Designing a minibinder against 7,8-dihydroneopterin aldolase

The site on 7,8-dihydroneopterin aldolase posed a problem of mixed chemistry, with nonpolar and charged side chains spread over helix, strand and loop. Covering such a surface displaces water, which is favorable for nonpolar groups but costly for polar ones. All structures and outcomes here were computed, and none came from an assay.

Target sequence: MDKIIVEDLEIYAYHGVANEEKALGQMFVLSIEIGADLENAARSDNLNDTINYSAVCKTAVAVLQSESYDLIETAAYKVIEGIFKRFKNAQTVKVLLKKPWAPMGQHLKYAAVELERKRGDRNDW

Starting binder, 82 residues: MKRVKLNKNMSKEELKEILEKAAEEAIEEYGPSEDDYDTVMEIVADPSIPLFQALLELHKEKFVLQLKSTLDGKLRINIRRR

Co-folded model of the target and the binder:
Amino acid sequence: MDKIIVEDLEIYAYHGVANEEKALGQMFVLSIEIGADLENAARSDNLNDTINYSAVCKTAVAVLQSESYDLIETAAYKVIEGIFKRFKNAQTVKVLLKKPWAPMGQHLKYAAVELERKRGDRNDW
Amino acid sequence: MKRVKLNKNMSKEELKEILEKAAEEAIEEYGPSEDDYDTVMEIVADPSIPLFQALLELHKEKFVLQLKSTLDGKLRINIRRR
């Protein structure tokens, strides 16, 4: 299946359980893969026949900045939901959401979740 | 960009004092810009509850902070005056 890829989009957001995370926020890193049939766009050279990369990024930013969630699982799920709602030709959406810092007292590169959903797998898309 | 190395075991109060001075110096030397989100201050420190509490107090009182991470033990912070 053809894919549209957004890799390592930086989004400043406020997800987390700790008060410091909710107040200070951090730069989350989001990668998105959208499965869709791109043959018509490839043949027509028409922006209306594809999934616009800029619109995907704007959708992801809006979702992650509109609310603060305790869990990055929930934040990632909401991104998938927003993409399915906005891009009707999206058949699959995979997201990798990285949280590079938390007040844990331990060093790590990031904590992350990876979610993948197919259109029609759930009632809400 | 202002670089700051912090010792582990510093209290919240010690961290806040050092970070406040570093933030003031960074702003005076480089100046914040709405169109320029380059890291103004880089902190080399263990990620600790006192560090984030100090940053939160500065964020509430004097500065607007945006926390970024390079994942190599450094925290980069964009700063402007509140």

Each candidate was made from the reference, the best design so far, and compared with it. All replacements were in the binder. The starting design, which had no reliably predicted position on the target, was the initial reference.

The first candidate had arginine in place of loop residue Ala45, glutamine in place of Leu51 and leucine in place of Phe52 in helix 2, and glutamine in place of Leu75 in strand 4. Its predicted grip was looser. Neither design had a dependable pose, so contacts could not explain why.

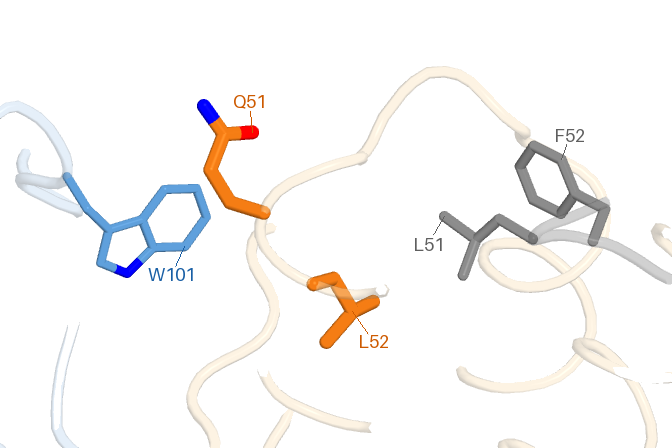
Gln51 and Leu52 replacing Leu51 and Phe52 near target Trp101, with old side chains gray, new ones orange and target residues blue. Only one of the repeated predictions is pictured each time, with dashes for its possible hydrogen bonds; the text counts only contacts that most of the models share.

With isoleucine in place of Phe52 and tryptophan in place of His59, predicted affinity was reduced. Helix 2 lost an aromatic ring at one position and gained a larger one at another, and the binder's placement remained uncertain.

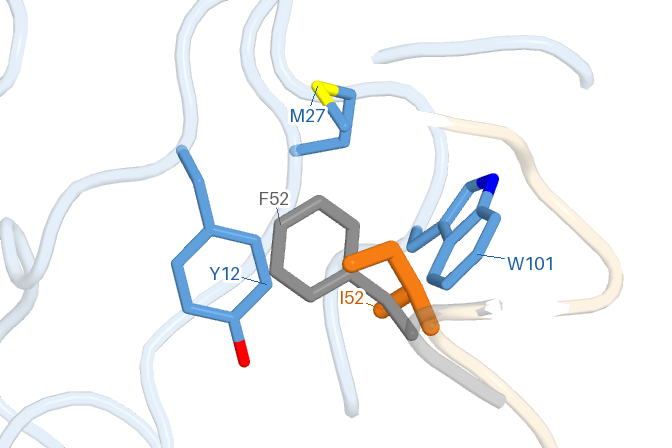
Isoleucine in place of Phe52, with target Tyr12, Met27 and Trp101.

For threonine in place of Leu67, the computed call was that binding went down. This made a strand 3 side chain smaller and more polar. Lost nonpolar surface may have mattered, but there was no trustworthy pose to show it.

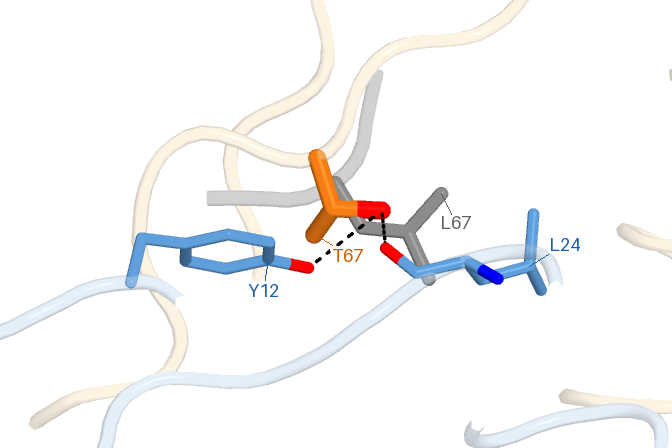
Threonine in place of Leu67, with target Tyr12 and Leu24.

A candidate with proline in place of both Leu51 and Ser69, glutamine in place of Leu65 and lysine in place of Gln66 had a looser modelled grip. It too found no settled position. Proline restricts the backbone and strand 3 became more polar, but these effects could not be separated.

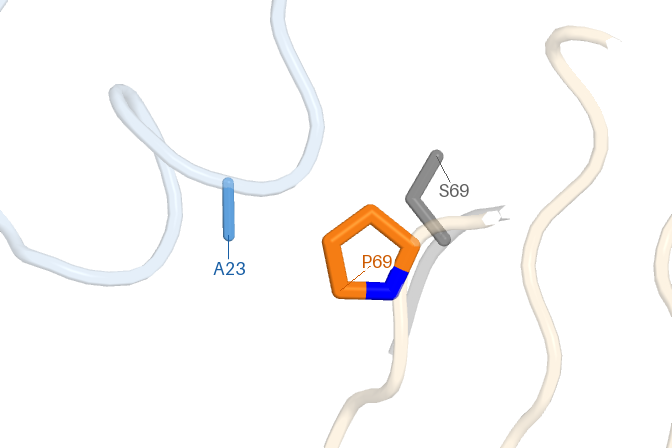
Proline in place of Ser69, with target Ala23.

Expected affinity fell with isoleucine in place of Pro47. The loop exchanged a rigid ring for a branched nonpolar side chain, and how it might meet the target stayed unresolved.

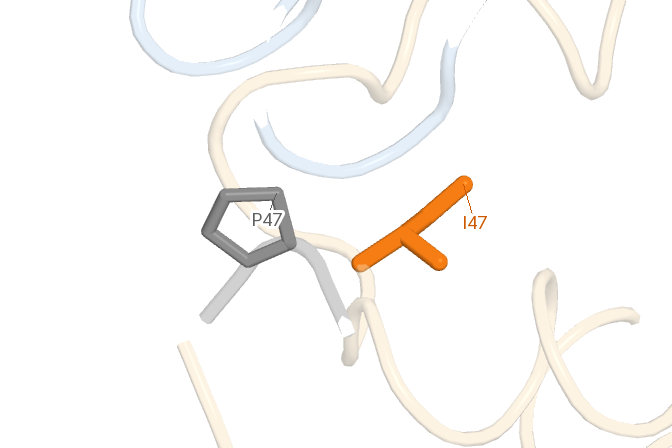
Isoleucine in place of Pro47, with no target residue near enough to draw.

Asparagine in place of Asp46, glutamate in place of Pro47, leucine in place of Ser69 and lysine in place of Leu71 sent predicted binding down. These replacements redistributed charge across the loops without yielding a credible pose.

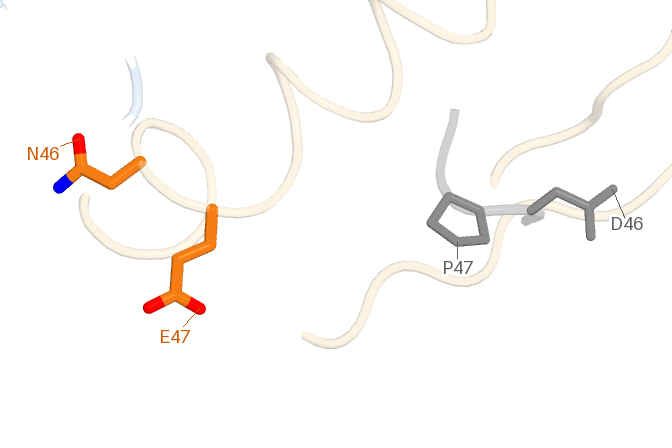
Asparagine in place of Asp46 and glutamate in place of Pro47.

The computed grip was looser with valine in place of Pro47 and isoleucine in place of Leu67. Both the loop and strand positions stayed nonpolar while changing shape. The docking was too uncertain to suggest a cause.

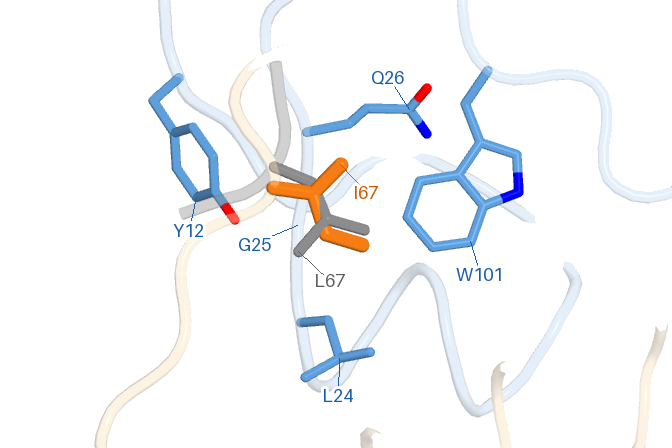
Isoleucine in place of Leu67, with target Tyr12, Leu24, Gln26 and Trp101.

With lysine in place of Leu75, predicted affinity improved. The binder now had a defined pose, in which Lys75 on strand 4 lay against target Trp101 and hydrogen-bonded to the backbone of target Pro100. Lysine probably suited this spot because its hydrocarbon stem can cover a ring while its amine reaches a carbonyl oxygen. This candidate became the reference.

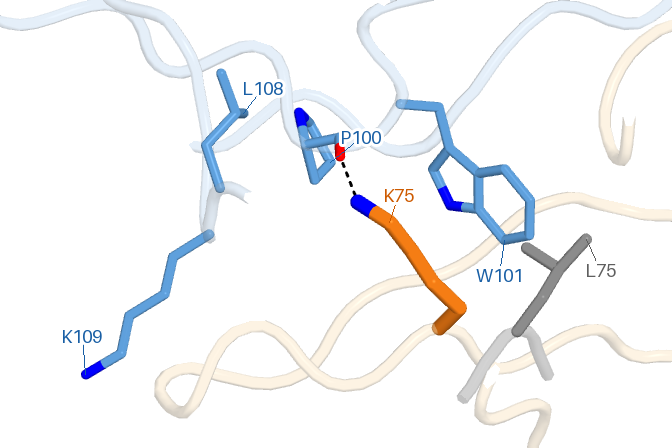
Lysine in place of Leu75, with target Pro100, Trp101, Leu108 and Lys109.

For isoleucine in place of Asp46 and glycine in place of Ser69, both in loops, computed binding was up by a large margin. Asp46 had made no lasting contact, whereas Ile46 rested on target Gly105, Gln106 and His107. Binder Pro47 shifted from target Gln106 and His107 to Trp101, and formed a backbone-to-backbone hydrogen bond with target Gly105. Target Trp101 also gained binder Ile43 and lost binder Leu51. Ser69 had leaned on target Pro100, while Gly69 only grazed target Glu10 and Met27.

Isoleucine is easier to bury than aspartate, and glycine may have let its loop settle differently, but neither could be credited alone. Both were carried into the new reference.

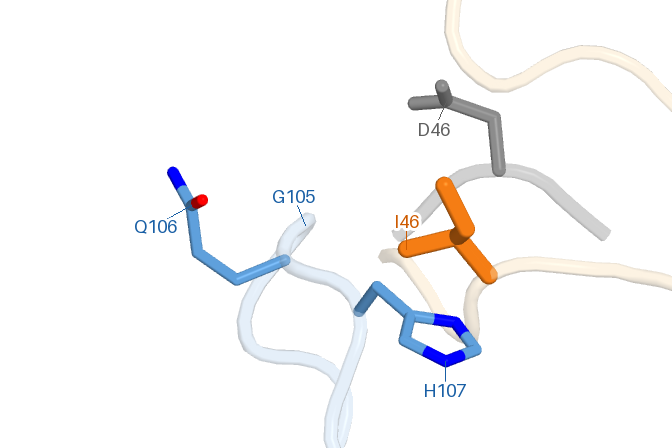
Isoleucine in place of Asp46, with target Gly105, Gln106 and His107.

Methionine in place of Leu55 left the predicted grip about as tight as before. The helix 2 leucine had just brushed target Leu24, while methionine sat against both Leu24 and Trp101. The cost of ordering a more flexible side chain may have offset the added contact, and the replacement was not kept.

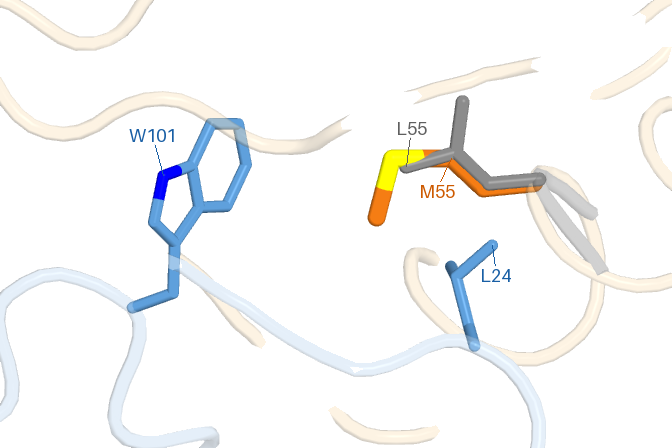
Methionine in place of Leu55, with target Leu24 and Trp101.

With serine in place of Lys8, phenylalanine in place of Ser48, arginine in place of Gln53 and valine in place of Ile77, modelled affinity was greatly reduced. The binder could no longer be placed reliably. In the reference, Lys8 had no stable partner, Ser48 skimmed target Pro103 and Gly105, Gln53 hydrogen-bonded to target Glu20, and Ile77 lay against target Trp101. Crowding by phenylalanine or poorer coverage by valine was plausible, but neither was isolated.

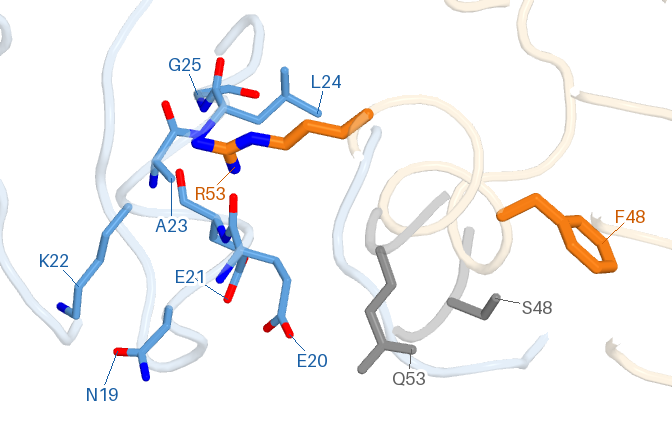
Arginine in place of Gln53 and phenylalanine in place of Ser48, with target Asn19 through Gly25.

Lysine in place of both Arg3 and Gln53, glycine in place of Asp36 and aspartate in place of Val44 sent predicted binding up. Positions 3 and 36 made no persistent contact before or after, and Asp44 gained only a faint one with target His107. Lys53 in helix 2 stayed against target Glu20 but lost glutamine's hydrogen bond.

Elsewhere, binder Phe52 gained target Leu24, binder Gln66 gained target Met27, and binder Leu71 moved from target Asp8 to Val29, while binder Lys68 left target Tyr12 and Met27. This repacking, or charge attraction between Lys53 and target Glu20, may have helped. All four replacements entered the reference together.

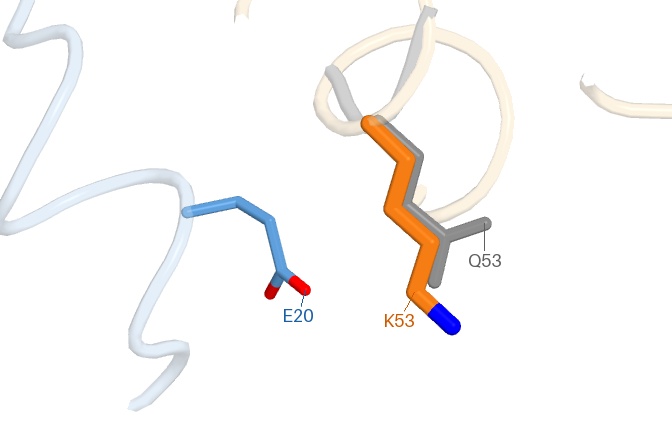
Lysine in place of Gln53, with target Glu20.

Restoring leucine in place of Lys75 made the expected grip far looser. Leucine still touched target Trp101 but could not make lysine's hydrogen bonds to the backbone of target Pro100 and Lys109. Binder Phe52, Gln66 and Leu67 also lost target Leu24, Met27 and Trp101, respectively. Binder Lys68 gained a salt bridge to target Glu10 and contact with target Met27, which did not compensate. This single replacement suggested that the Lys75 amine held the wider interface in register.

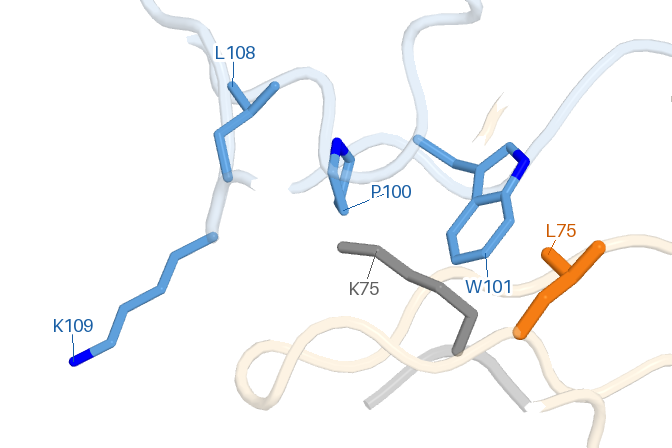
Leucine in place of Lys75, with target Pro100, Trp101, Leu108 and Lys109.

Computed affinity was reduced with glutamate in place of Arg76. Both side chains at this strand 4 position scarcely reached target Trp101, so direct contacts did not explain the result. The charge reversal may have acted indirectly, since binder Gln66 lost target Met27 and binder Leu71 exchanged target Lys98 and Pro100 for Asp8.

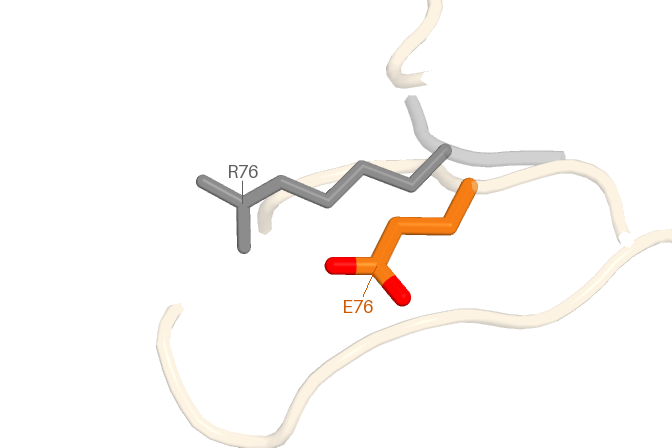
Glutamate in place of Arg76, with no target residue near enough to draw.

For glycine in place of Ile49 and threonine in place of Gly69, the prediction was that binding went down. Removing the helix 2 side chain ended its contact with target Pro103. Thr69 pressed on target Pro100, where glycine had lightly touched that residue and Glu10, Met27 and Val29. Among other shifts, binder Leu71 left target Val29 and Lys98 for Asp8. Either lost nonpolar contact or added bulk in the loop could have been responsible.

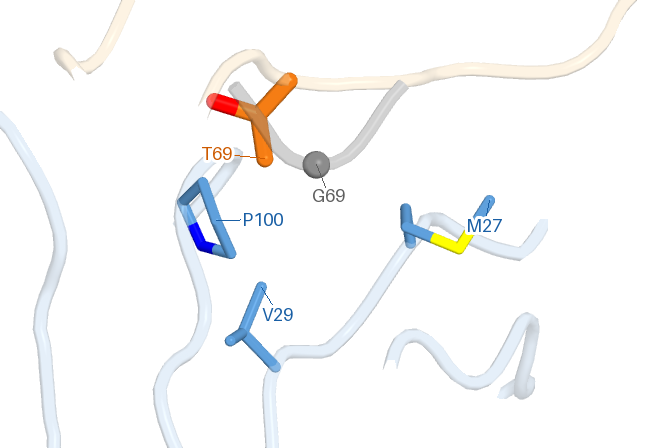
Threonine in place of Gly69, with target Met27, Val29 and Pro100.

Phenylalanine in place of Leu71 loosened the modelled grip. This loop leucine had nestled among target Val29, Lys98, Pro100 and Tyr110, whereas the ring met only Asp8 and Val29. Binder Lys75 gained packing against target Pro100 but lost its bond to target Lys109, and binder Gln66 lost target Met27. The larger, flatter side chain apparently fitted this patch less well.

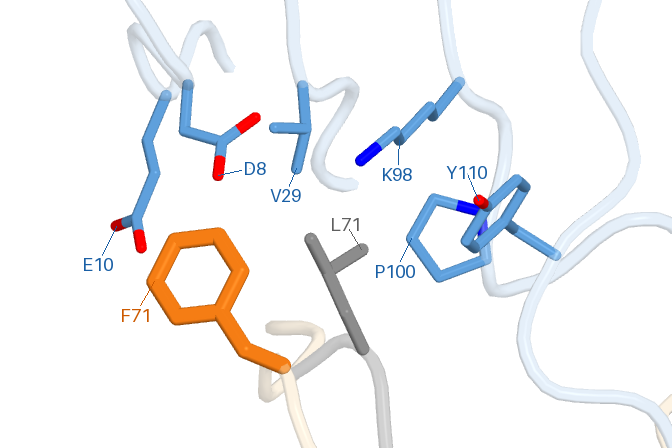
Phenylalanine in place of Leu71, with target Asp8, Val29, Lys98, Pro100 and Tyr110.

With aspartate in place of Ile46 and leucine in place of Lys75, predicted affinity dropped steeply. Asp46 hydrogen-bonded to target His107 but gave up the packing along Gly105 to His107. Leu75 again kept target Trp101 without the backbone bonds, and the surrounding contacts shifted as they had for Leu75 alone. Because that replacement had already caused a large loss, the contribution of position 46 remained unclear.

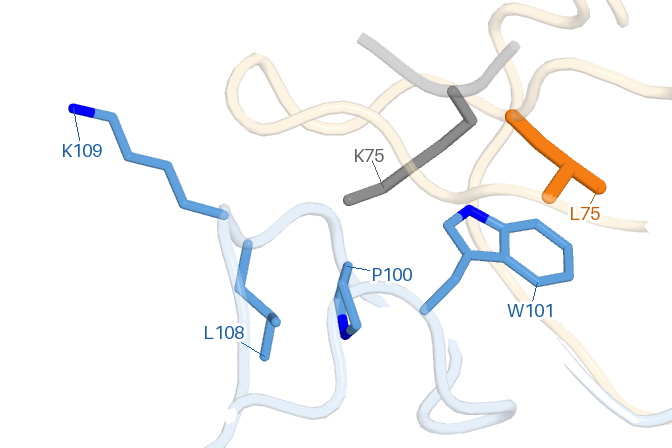
Leucine in place of Lys75, beside target Pro100, Trp101, Leu108 and Lys109.

The best design overall was the twelfth candidate, carrying Lys3, Gly36, Asp44, Ile46, Lys53, Gly69 and Lys75. It had a confidently modelled interface and was predicted to bind far better than the start.

Final sequence: MKKVKLNKNMSKEELKEILEKAAEEAIEEYGPSEDGYDTVMEIDAIPSIPLFKALLELHKEKFVLQLKGTLDGKKRINIRRR

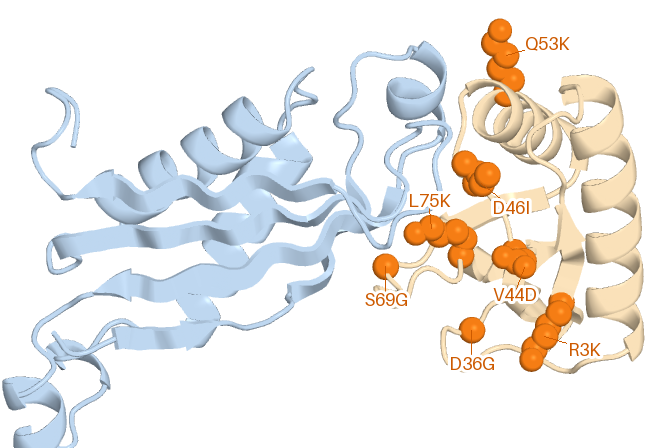
The final complex, with the target pale blue, the binder pale orange and side chains that differ from the start as orange spheres.

The predictions favored a binder that surrounded target Trp101 and hydrogen-bonded to the nearby backbone. The clearest preference was for lysine at binder position 75, which did both. Binder Ile43, Pro47, Phe52, Leu67 and Ile77 supplied nonpolar surface around the same tryptophan, and the backbones of Pro47 and Leu67 paired with target Gly105 and Met27. From helix 2, Phe52, Leu55, Leu56 and His59 covered target Leu24.

Single replacements also favored leucine over phenylalanine at binder position 71 and arginine over glutamate at 76. Isoleucine at 46 and 49, glycine at 69 and lysine at 53 had support only from combined replacements. The predictions argued against a purely nonpolar side chain at 75, aromatic bulk at 71 and negative charge at 76, and extra contact at 55 brought no clear gain.